Client: The target is a methyltransferase: MKLNVGCGNHRTDGWTNMDIERNDEVKPDIQGDLMDLPDEIQGVTHVYLGHVLEHLALGTIAPALSKLWERCVPGVEIAVVGPDCDRARALDRAGRLYGIKLQDVVHGAGRWANDVHLWECTPGRLERVLRRSGVQDVRHVSIASAELSAWPVTSRVDWQCAMIASLEAKP

The starting minibinder is: MEELRKFVKQIASLTSKSKNPELAERYWRRAYRVLDAYQEGEITLEELRRRMRRVIREFERKVEEED

The predicted pose of the binder on its target:
Amino acid sequence: MKLNVGCGNHRTDGWTNMDIERNDEVKPDIQGDLMDLPDEIQGVTHVYLGHVLEHLALGTIAPALSKLWERCVPGVEIAVVGPDCDRARALDRAGRLYGIKLQDVVHGAGRWANDVHLWECTPGRLERVLRRSGVQDVRHVSIASAELSAWPVTSRVDWQCAMIASLEAKP
Amino acid sequence: MEELRKFVKQIASLTSKSKNPELAERYWRRAYRVLDAYQEGEITLEELRRRMRRVIREFERKVEEED
């Protein structure tokens, strides 16, 4: 199972798409919550988390991910994409933050009722969250990296950061 | 978690109204430090409410002074 967590309106063929929402625009394969995983999420070989973690309470993330890893096979591949608030600030100061306001990168854009960011996402903080969940092999990669072509990345913009990781889960 | 989202929305609203981006950034950084402390278990929910309301009131006064 290749799990696309928080797929939104970007359902990706060849993946098991999961989202907490199900409506006319959001049509996941499984309606599910990362905080309370459906039992059918099992034998996971790939986990993609695109713009999901910044919406969750910071202290709840590592425990939830640790439970997700129990559903995965040894050597599971992991990719995470989120805002890079440090880079967004640098781009904004340089007059090069295009198509979005710095405040929207940091706070969320308010595009729906819960489009708010509960913590300032940065590469260092994403890495720490992943490591706290039990992942040791974590690499920060460019959002433009060719390594991301195998993942359901929906957009690539300069103010995003990406992590690629793997986990040898012990049975 | 609805209450955390409410605080973030209040800070975001004030940020949008402010004419001083550097001041707005100082206030939202203060707000996120308080949110971090609560979410990491360093302060209670009551202390979160007290500190966040103070940050919001101070930010409101600064935005009003711009007019």

Consultant: None of these binders has been made or tested, so the structures and outcomes alike are computed.

Client: Round one changes the binder's alanine 12 to glutamine, glutamate 25 to lysine and arginine 29 to lysine. What happens?

Consultant: Ala12, in the first helix, rests on the target's His107. In the second helix, Glu25 forms salt bridges with target Arg89 and Arg93, while Arg29 sits near Arg89's like charge. The variant is predicted to bind far worse. Gln12 hydrogen-bonds to the target backbone and Lys25 pairs with target Asp92, but Lys29 has no steady partner. Reversing a charge beside arginines may outweigh the new bonds, so we keep the starting design.

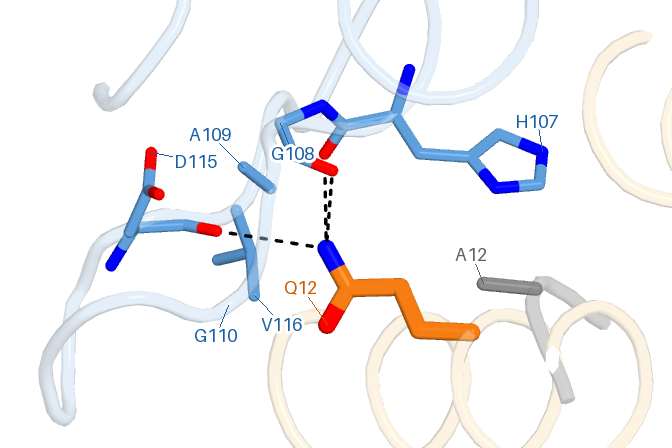
Alanine 12 to glutamine near target His107, Gly108 and Asp115, with the old side chain gray, the new one orange and target residues blue. In every panel, a dashed line is a polar contact in that particular model; the text counts only contacts that most of the models share.

Client: What about methionine 1 to phenylalanine, tyrosine 32 to glutamine and glutamine 39 to glutamate?

Consultant: Met1 touches target Ala57. Tyr32 lies against the target's Val106, His107 and Leu118 through Glu120, hydrogen-bonding to the Val106 and His117 backbone. Gln39 bonds to the backbone of target Leu58 and Leu118. The predicted loss is large. The binder shifts, with Phe1 reaching target Thr60, Gln32 meeting Glu120 and Arg125, and Glu39 pairing with Arg132. Losing the ring and those backbone bonds probably unseats it.

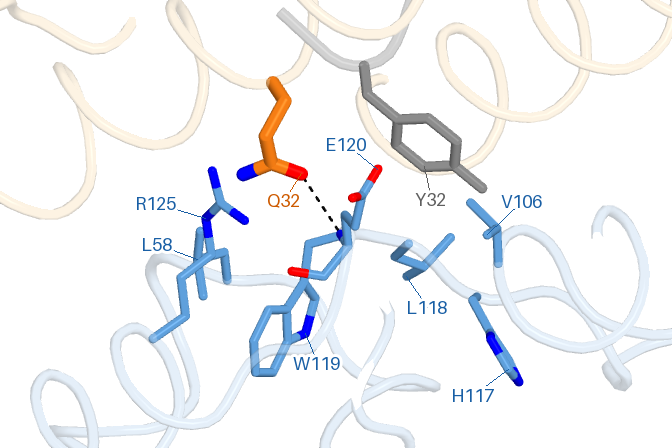
Tyrosine 32 to glutamine among target Val106, His117, Glu120 and Arg125.

Client: And glutamate 25 to tyrosine, arginine 29 to lysine and aspartate 36 to lysine?

Consultant: Glu25 and Arg29 face target Arg89, and Asp36 forms a salt bridge with target Arg125. Predicted affinity falls sharply, and no reliable placement of the binder emerges. Removing acids from an arginine-rich surface is a plausible cause.

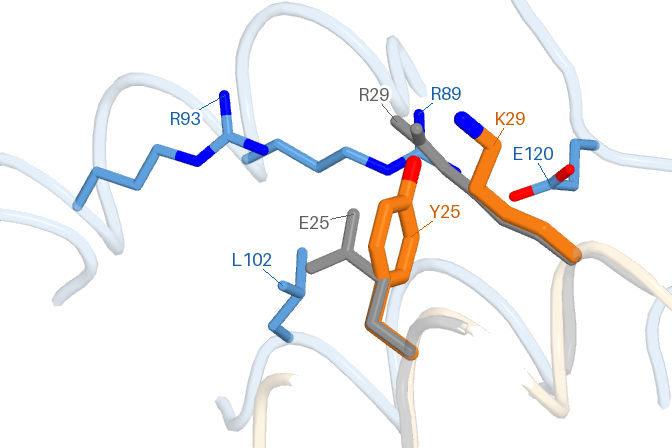
Glutamate 25 to tyrosine and arginine 29 to lysine, overlaid on the earlier pose near target Arg89 and Arg93.

Client: Next come leucine 4 to isoleucine, arginine 5 to asparagine and glutamate 40 to glutamine.

Consultant: Arg5 lies against target Asn114 and Val116, while Leu4 only grazes target Leu118, and Glu40 target Leu58. This ranks far lower, with the binding position uncertain. The old contacts do little to explain so large a drop.

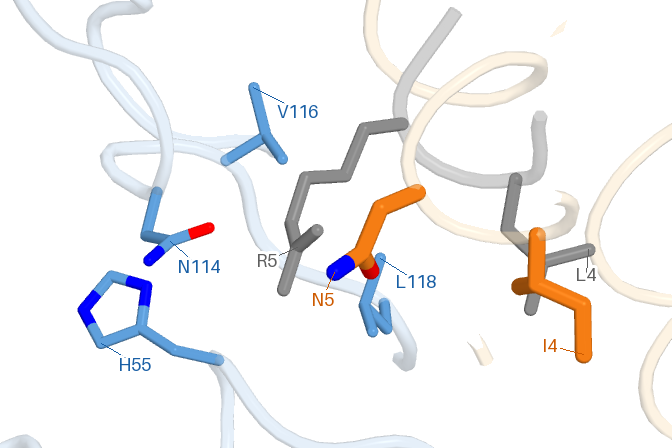
Arginine 5 to asparagine and leucine 4 to isoleucine beside target Asn114, Val116 and Leu118.

Client: How do glutamate 25 to threonine, leucine 35 to phenylalanine and aspartate 36 to alanine fare?

Consultant: The acids pair with the target's Arg89, Arg93 and Arg125, and Leu35 brushes its Leu118. The design is predicted to bind much worse and finds no convincing pose. No positive charge is added here, so simply losing the acids may be costly, though the bulkier Phe35 could contribute.

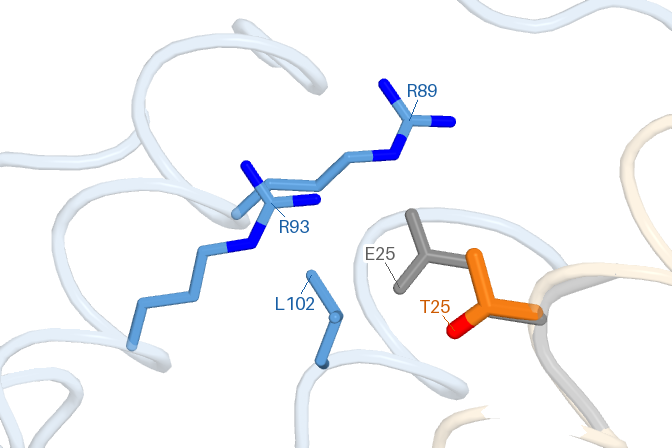
Glutamate 25 to threonine, superimposed on the earlier pose beside target Arg89 and Arg93.

Client: Round six takes methionine 1 to asparagine, arginine 5 to valine and tryptophan 28 to threonine.

Consultant: Met1 meets target Ala57, Arg5 meets Asn114 and Val116, and Trp28 spreads across target Leu102, Gln103, Val106 and His107. The result is a predicted gain, making this the best design so far. Asn1 hardly reaches Ala57, Val5 keeps Val116, and Thr28 touches only His107. The binder's Tyr32 gains a hydrogen bond to His107, and its Arg29 pairs with target Asp86. Less bulk at 28 may let the helix settle differently, but no substitution can be credited alone.

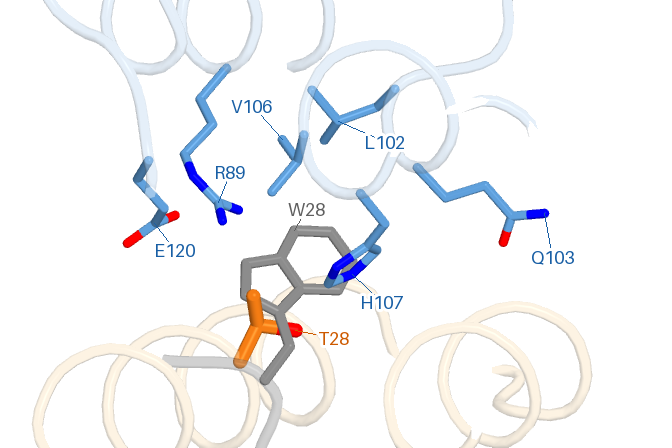
Tryptophan 28 to threonine facing target Leu102, Gln103, Val106 and His107.

Client: On that design, what about serine 16 to arginine, arginine 29 to lysine and alanine 31 to glycine?

Consultant: Ser16's backbone bonds to target Gln103, Arg29 lies by target Asp86 and Arg89, and Ala31 has no regular partner. Predicted affinity rises, and all three are carried forward. Arg16 leans on Gln103 and forms a salt bridge with target Asp104, which may explain the gain. Lys29 gives up Asp86 and rests on Arg89, while Gly31 stays out of contact.

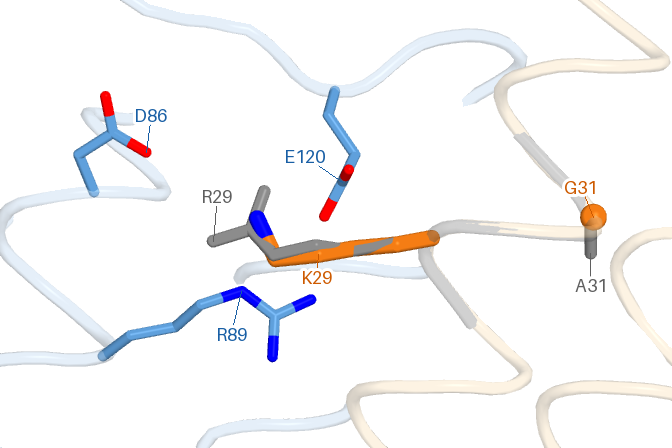
Arginine 29 to lysine and alanine 31 to glycine, with target Asp86, Arg89 and Glu120.

Client: Suppose we change threonine 28 to tyrosine and aspartate 36 to tryptophan?

Consultant: Thr28 touches target His107, and Asp36 pairs with target Arg125. The variant ranks lower than the best design so far. Tyr28 bonds to target Arg89 and touches Val106 and His107, while Trp36 covers target Leu58, Trp119 and Arg125. The added packing apparently fails to repay the lost salt bridge, or bulk at 28 is unwelcome.

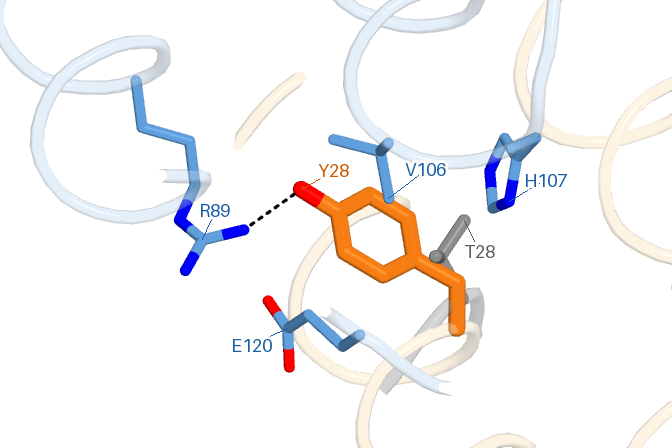
Threonine 28 to tyrosine near target Arg89, Val106 and His107.

Client: Then arginine 16 to phenylalanine, glutamate 25 to phenylalanine and tyrosine 32 to leucine?

Consultant: Arg16 pairs with target Asp104 and Glu25 with target Arg89, while Tyr32 bonds to the target's His107 and nearby backbone. There is a large predicted loss, with no dependable pose. These hydrophobic replacements cannot make the same salt bridges or side-chain hydrogen bonds, which is the likely trouble.

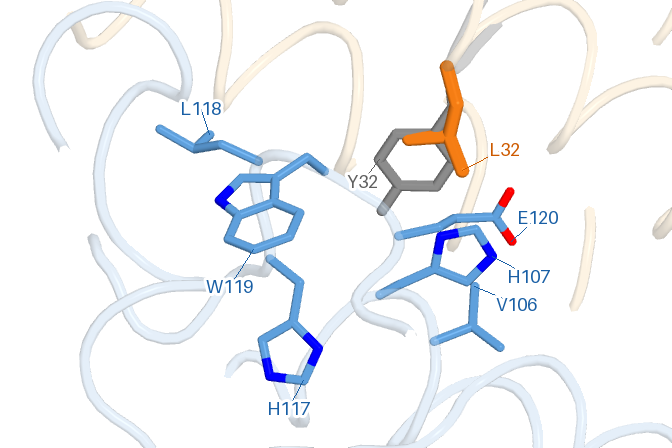
Tyrosine 32 to leucine, laid onto the earlier pose by target His107, His117 and Leu118.

Client: Round ten has lysine 9 to alanine, aspartate 36 to glycine and glutamate 40 to valine.

Consultant: Lys9 bonds to the backbone of target Ala113 and lies on Val116. Asp36 pairs with target Arg125, and Glu40 now touches target Leu58 and pairs with Arg132. Predicted affinity falls a long way. Ala9 and Gly36 lose steady contact, while Val40 keeps Leu58. The stripped polar contacts probably matter, and glycine may loosen the helix.

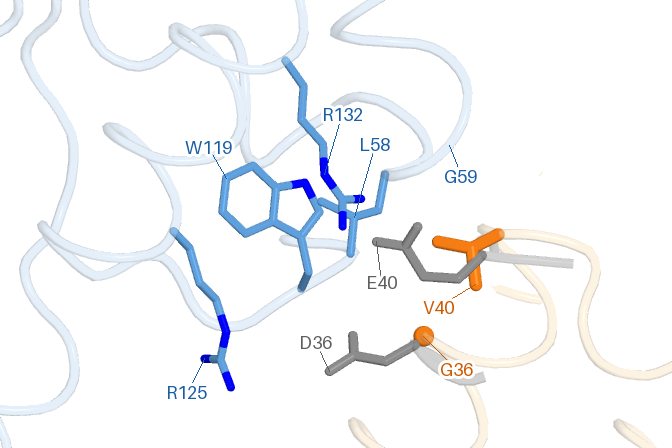
Glutamate 40 to valine and aspartate 36 to glycine near target Leu58, Arg125 and Arg132.

Client: What do valine 8 to threonine and lysine 9 to leucine do?

Consultant: Val8 skims target His107 and Val116 through Leu118, and Lys9 reaches the target's Ala113 backbone and Val116. The pair is predicted to bind far worse. Both new residues touch Val116, but the backbone bond disappears and binder Val5 leaves Val116. Like alanine, leucine lacks lysine's long reach and charged tip, although the more polar Thr8 may share the blame.

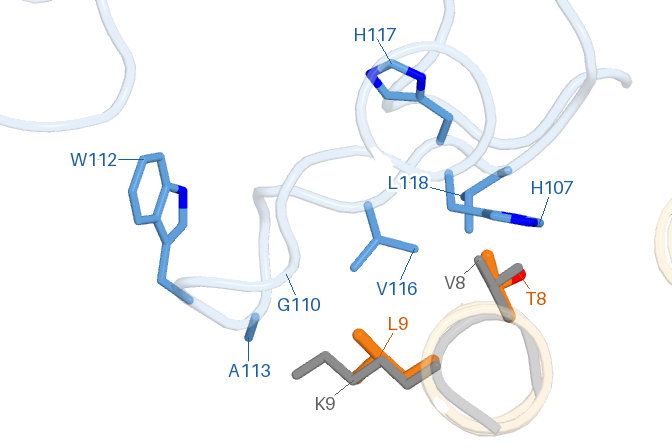
Valine 8 to threonine and lysine 9 to leucine beside target Ala113, Val116 and Leu118.

Client: And glutamate 25 to tyrosine, tyrosine 32 to isoleucine and leucine 35 to valine?

Consultant: Glu25 pairs with target Arg89, Tyr32 lies along target Leu118 through Glu120, and Leu35 grazes Leu118. This ranks much lower, and its placement is unresolved. The acid and the original ring are both gone, and isoleucine and valine suit helices less well than leucine, so several causes are possible.

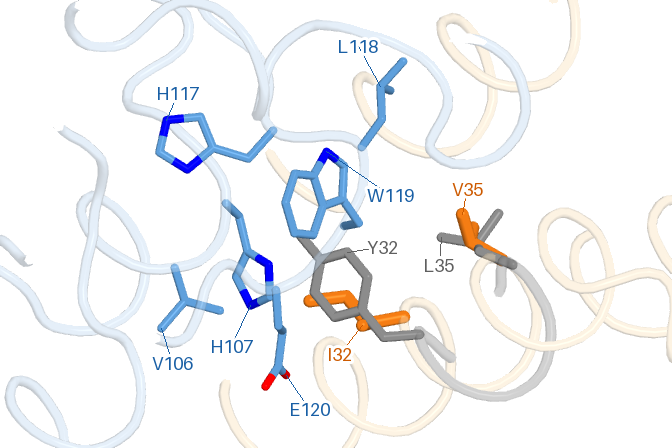
Tyrosine 32 to isoleucine and leucine 35 to valine, with target His107, Leu118 and Trp119.

Client: How about alanine 12 to histidine with tyrosine 32 to valine?

Consultant: Ala12 rests on target His107, and Tyr32 hydrogen-bonds to that same residue. The predicted loss is again large, with no trustworthy pose. Valine has neither tyrosine's reach nor its hydroxyl, and histidine may crowd a spot that alanine fits.

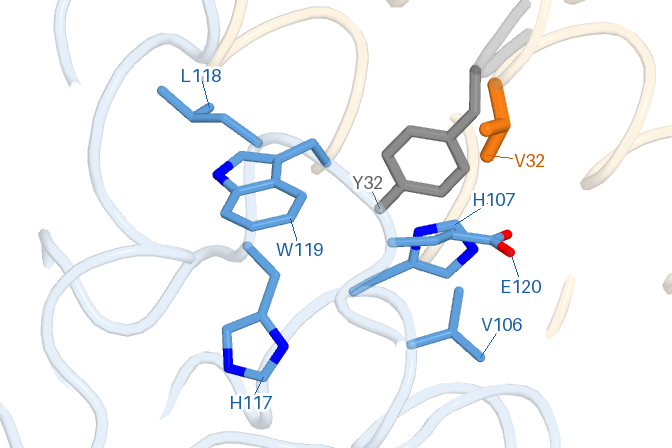
Tyrosine 32 to valine near target Val106, His107 and His117.

Client: Round fourteen pairs threonine 15 to alanine with glutamate 40 to valine.

Consultant: Thr15 only brushes target Gln103 and His107, while Glu40 contacts target Leu58 and Arg132. This one is predicted to bind better and becomes the best design so far. Ala15 settles against Gln103, and Val40 keeps Leu58 without the Arg132 salt bridge. Binder Val8 now meets target Leu118, and Arg16 bonds to the target's Gly108 backbone, suggesting a snugger first helix. Val40 also appears in round ten, so that loss more likely comes from Ala9 or Gly36.

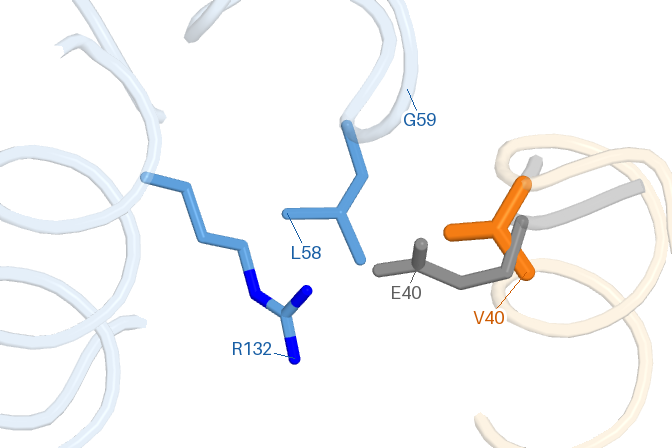
Glutamate 40 to valine beside target Leu58, Gly59 and Arg132.

Client: From there, what about glutamate 25 to arginine and leucine 35 to isoleucine?

Consultant: Glu25 now lies on target Arg89 and pairs with Arg93, and Leu35 still grazes target Leu118. Predicted affinity drops steeply. Arg25 touches Arg89 but loses the salt bridge, and Ile35 remains marginal. Binder Leu4 and Val8 come off Leu118. Charge repulsion is a likely cause, and every replacement of Glu25 so far accompanies a large predicted loss.

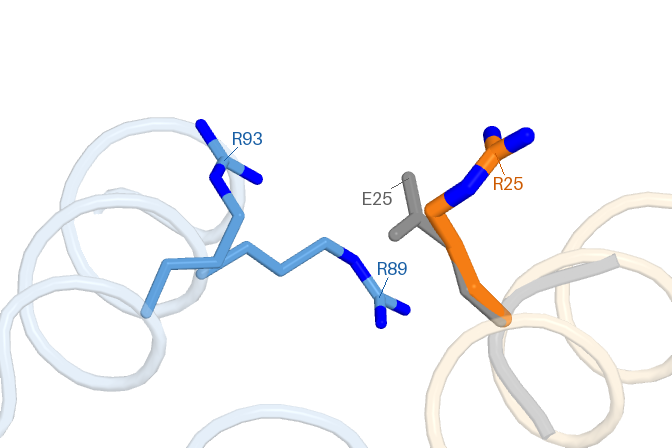
Glutamate 25 to arginine facing target Arg89 and Arg93.

Client: Next are leucine 4 to phenylalanine, lysine 29 to glutamate and valine 40 to isoleucine.

Consultant: Leu4 rests on target Leu118 and Val40 on target Leu58. Lys29 sits near target Arg89 but now pairs with Glu120. The design ranks far lower and has no well-defined pose. An acid might seem suited to Arg89, but it could repel the target's Glu120 and Asp86. The larger hydrophobic residues may also fit poorly.

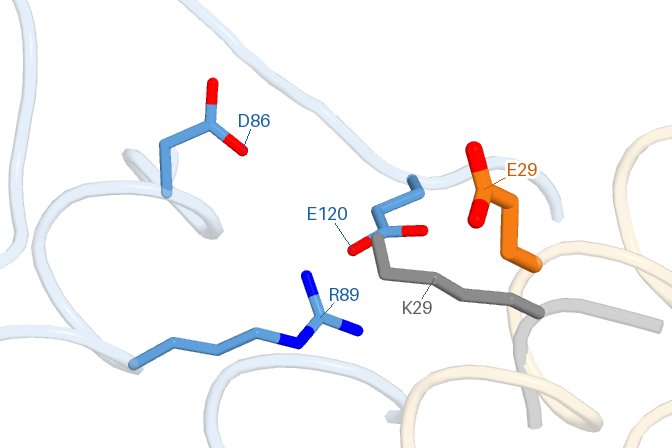
Lysine 29 to glutamate among target Asp86, Arg89 and Glu120.

Client: And leucine 4 to alanine, alanine 24 to valine and tyrosine 32 to lysine?

Consultant: Leu4 contacts target Leu118, Ala24 skims target Gln103, and Tyr32 lies against the target's His107 and Leu118 through Glu120. This is predicted to bind much worse. Ala4 scarcely reaches Leu118, and Val24 stays peripheral. Lys32 keeps a hydrogen bond to His107 and touches Glu120, but loses Leu118, Trp119 and the His117 backbone. That suggests a hydrogen bond cannot stand in for the ring's packing.

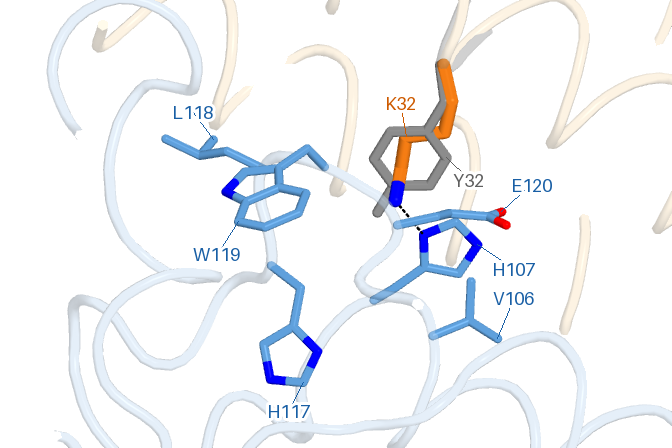
Tyrosine 32 to lysine near target His107, Leu118, Trp119 and Glu120.

Client: Which design is best overall?

Consultant: The one from round fourteen, which also carries the substitutions of rounds six and seven. It ranks far higher than the start, and its predicted interface is confident. Its sequence is: NEELVKFVKQIASLARKSKNPELAERYTKRGYRVLDAYQVGEITLEELRRRMRRVIREFERKVEEED

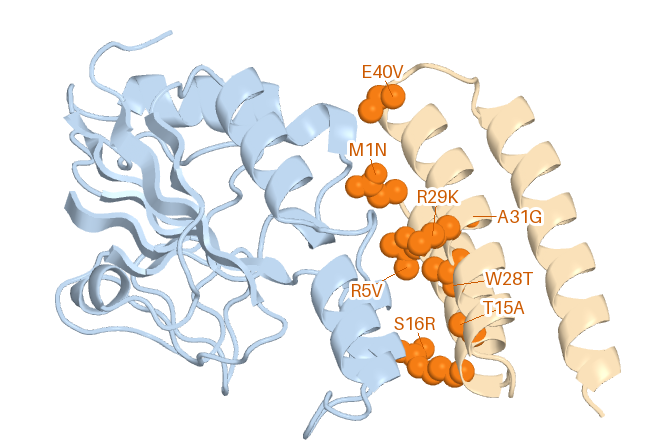
The whole final complex, with the target pale blue, the binder pale orange and side chains that differ from the start as orange spheres.

Client: So what does this target want from a binder?

Consultant: The predictions favor a central Tyr32 on the second helix, bonding to target His107 and the His117 backbone while lying against Leu118 through Glu120. Around it, they favor acids at binder positions 25 and 36 for target Arg93 and Arg125, and Lys29 for target Glu120. Binder Gln39 bonds to the target backbone at Leu58 and Leu118, with Val40 against Leu58.

On the first helix, they favor hydrophobic Leu4, Val5 and Val8, plus the long Lys9, against target Val116 and Leu118, and Arg16 reaching target Asp104. Small residues at binder positions 12, 15 and 28 appear to suit the target's Gln103 and His107.

They argue against replacing Tyr32 with a nonaromatic residue, removing the acids at 25 or 36, replacing Lys9, or adding bulk near target His107. Since the substitutions come in groups, each preference is an inference, best supported at positions 25, 32 and 36.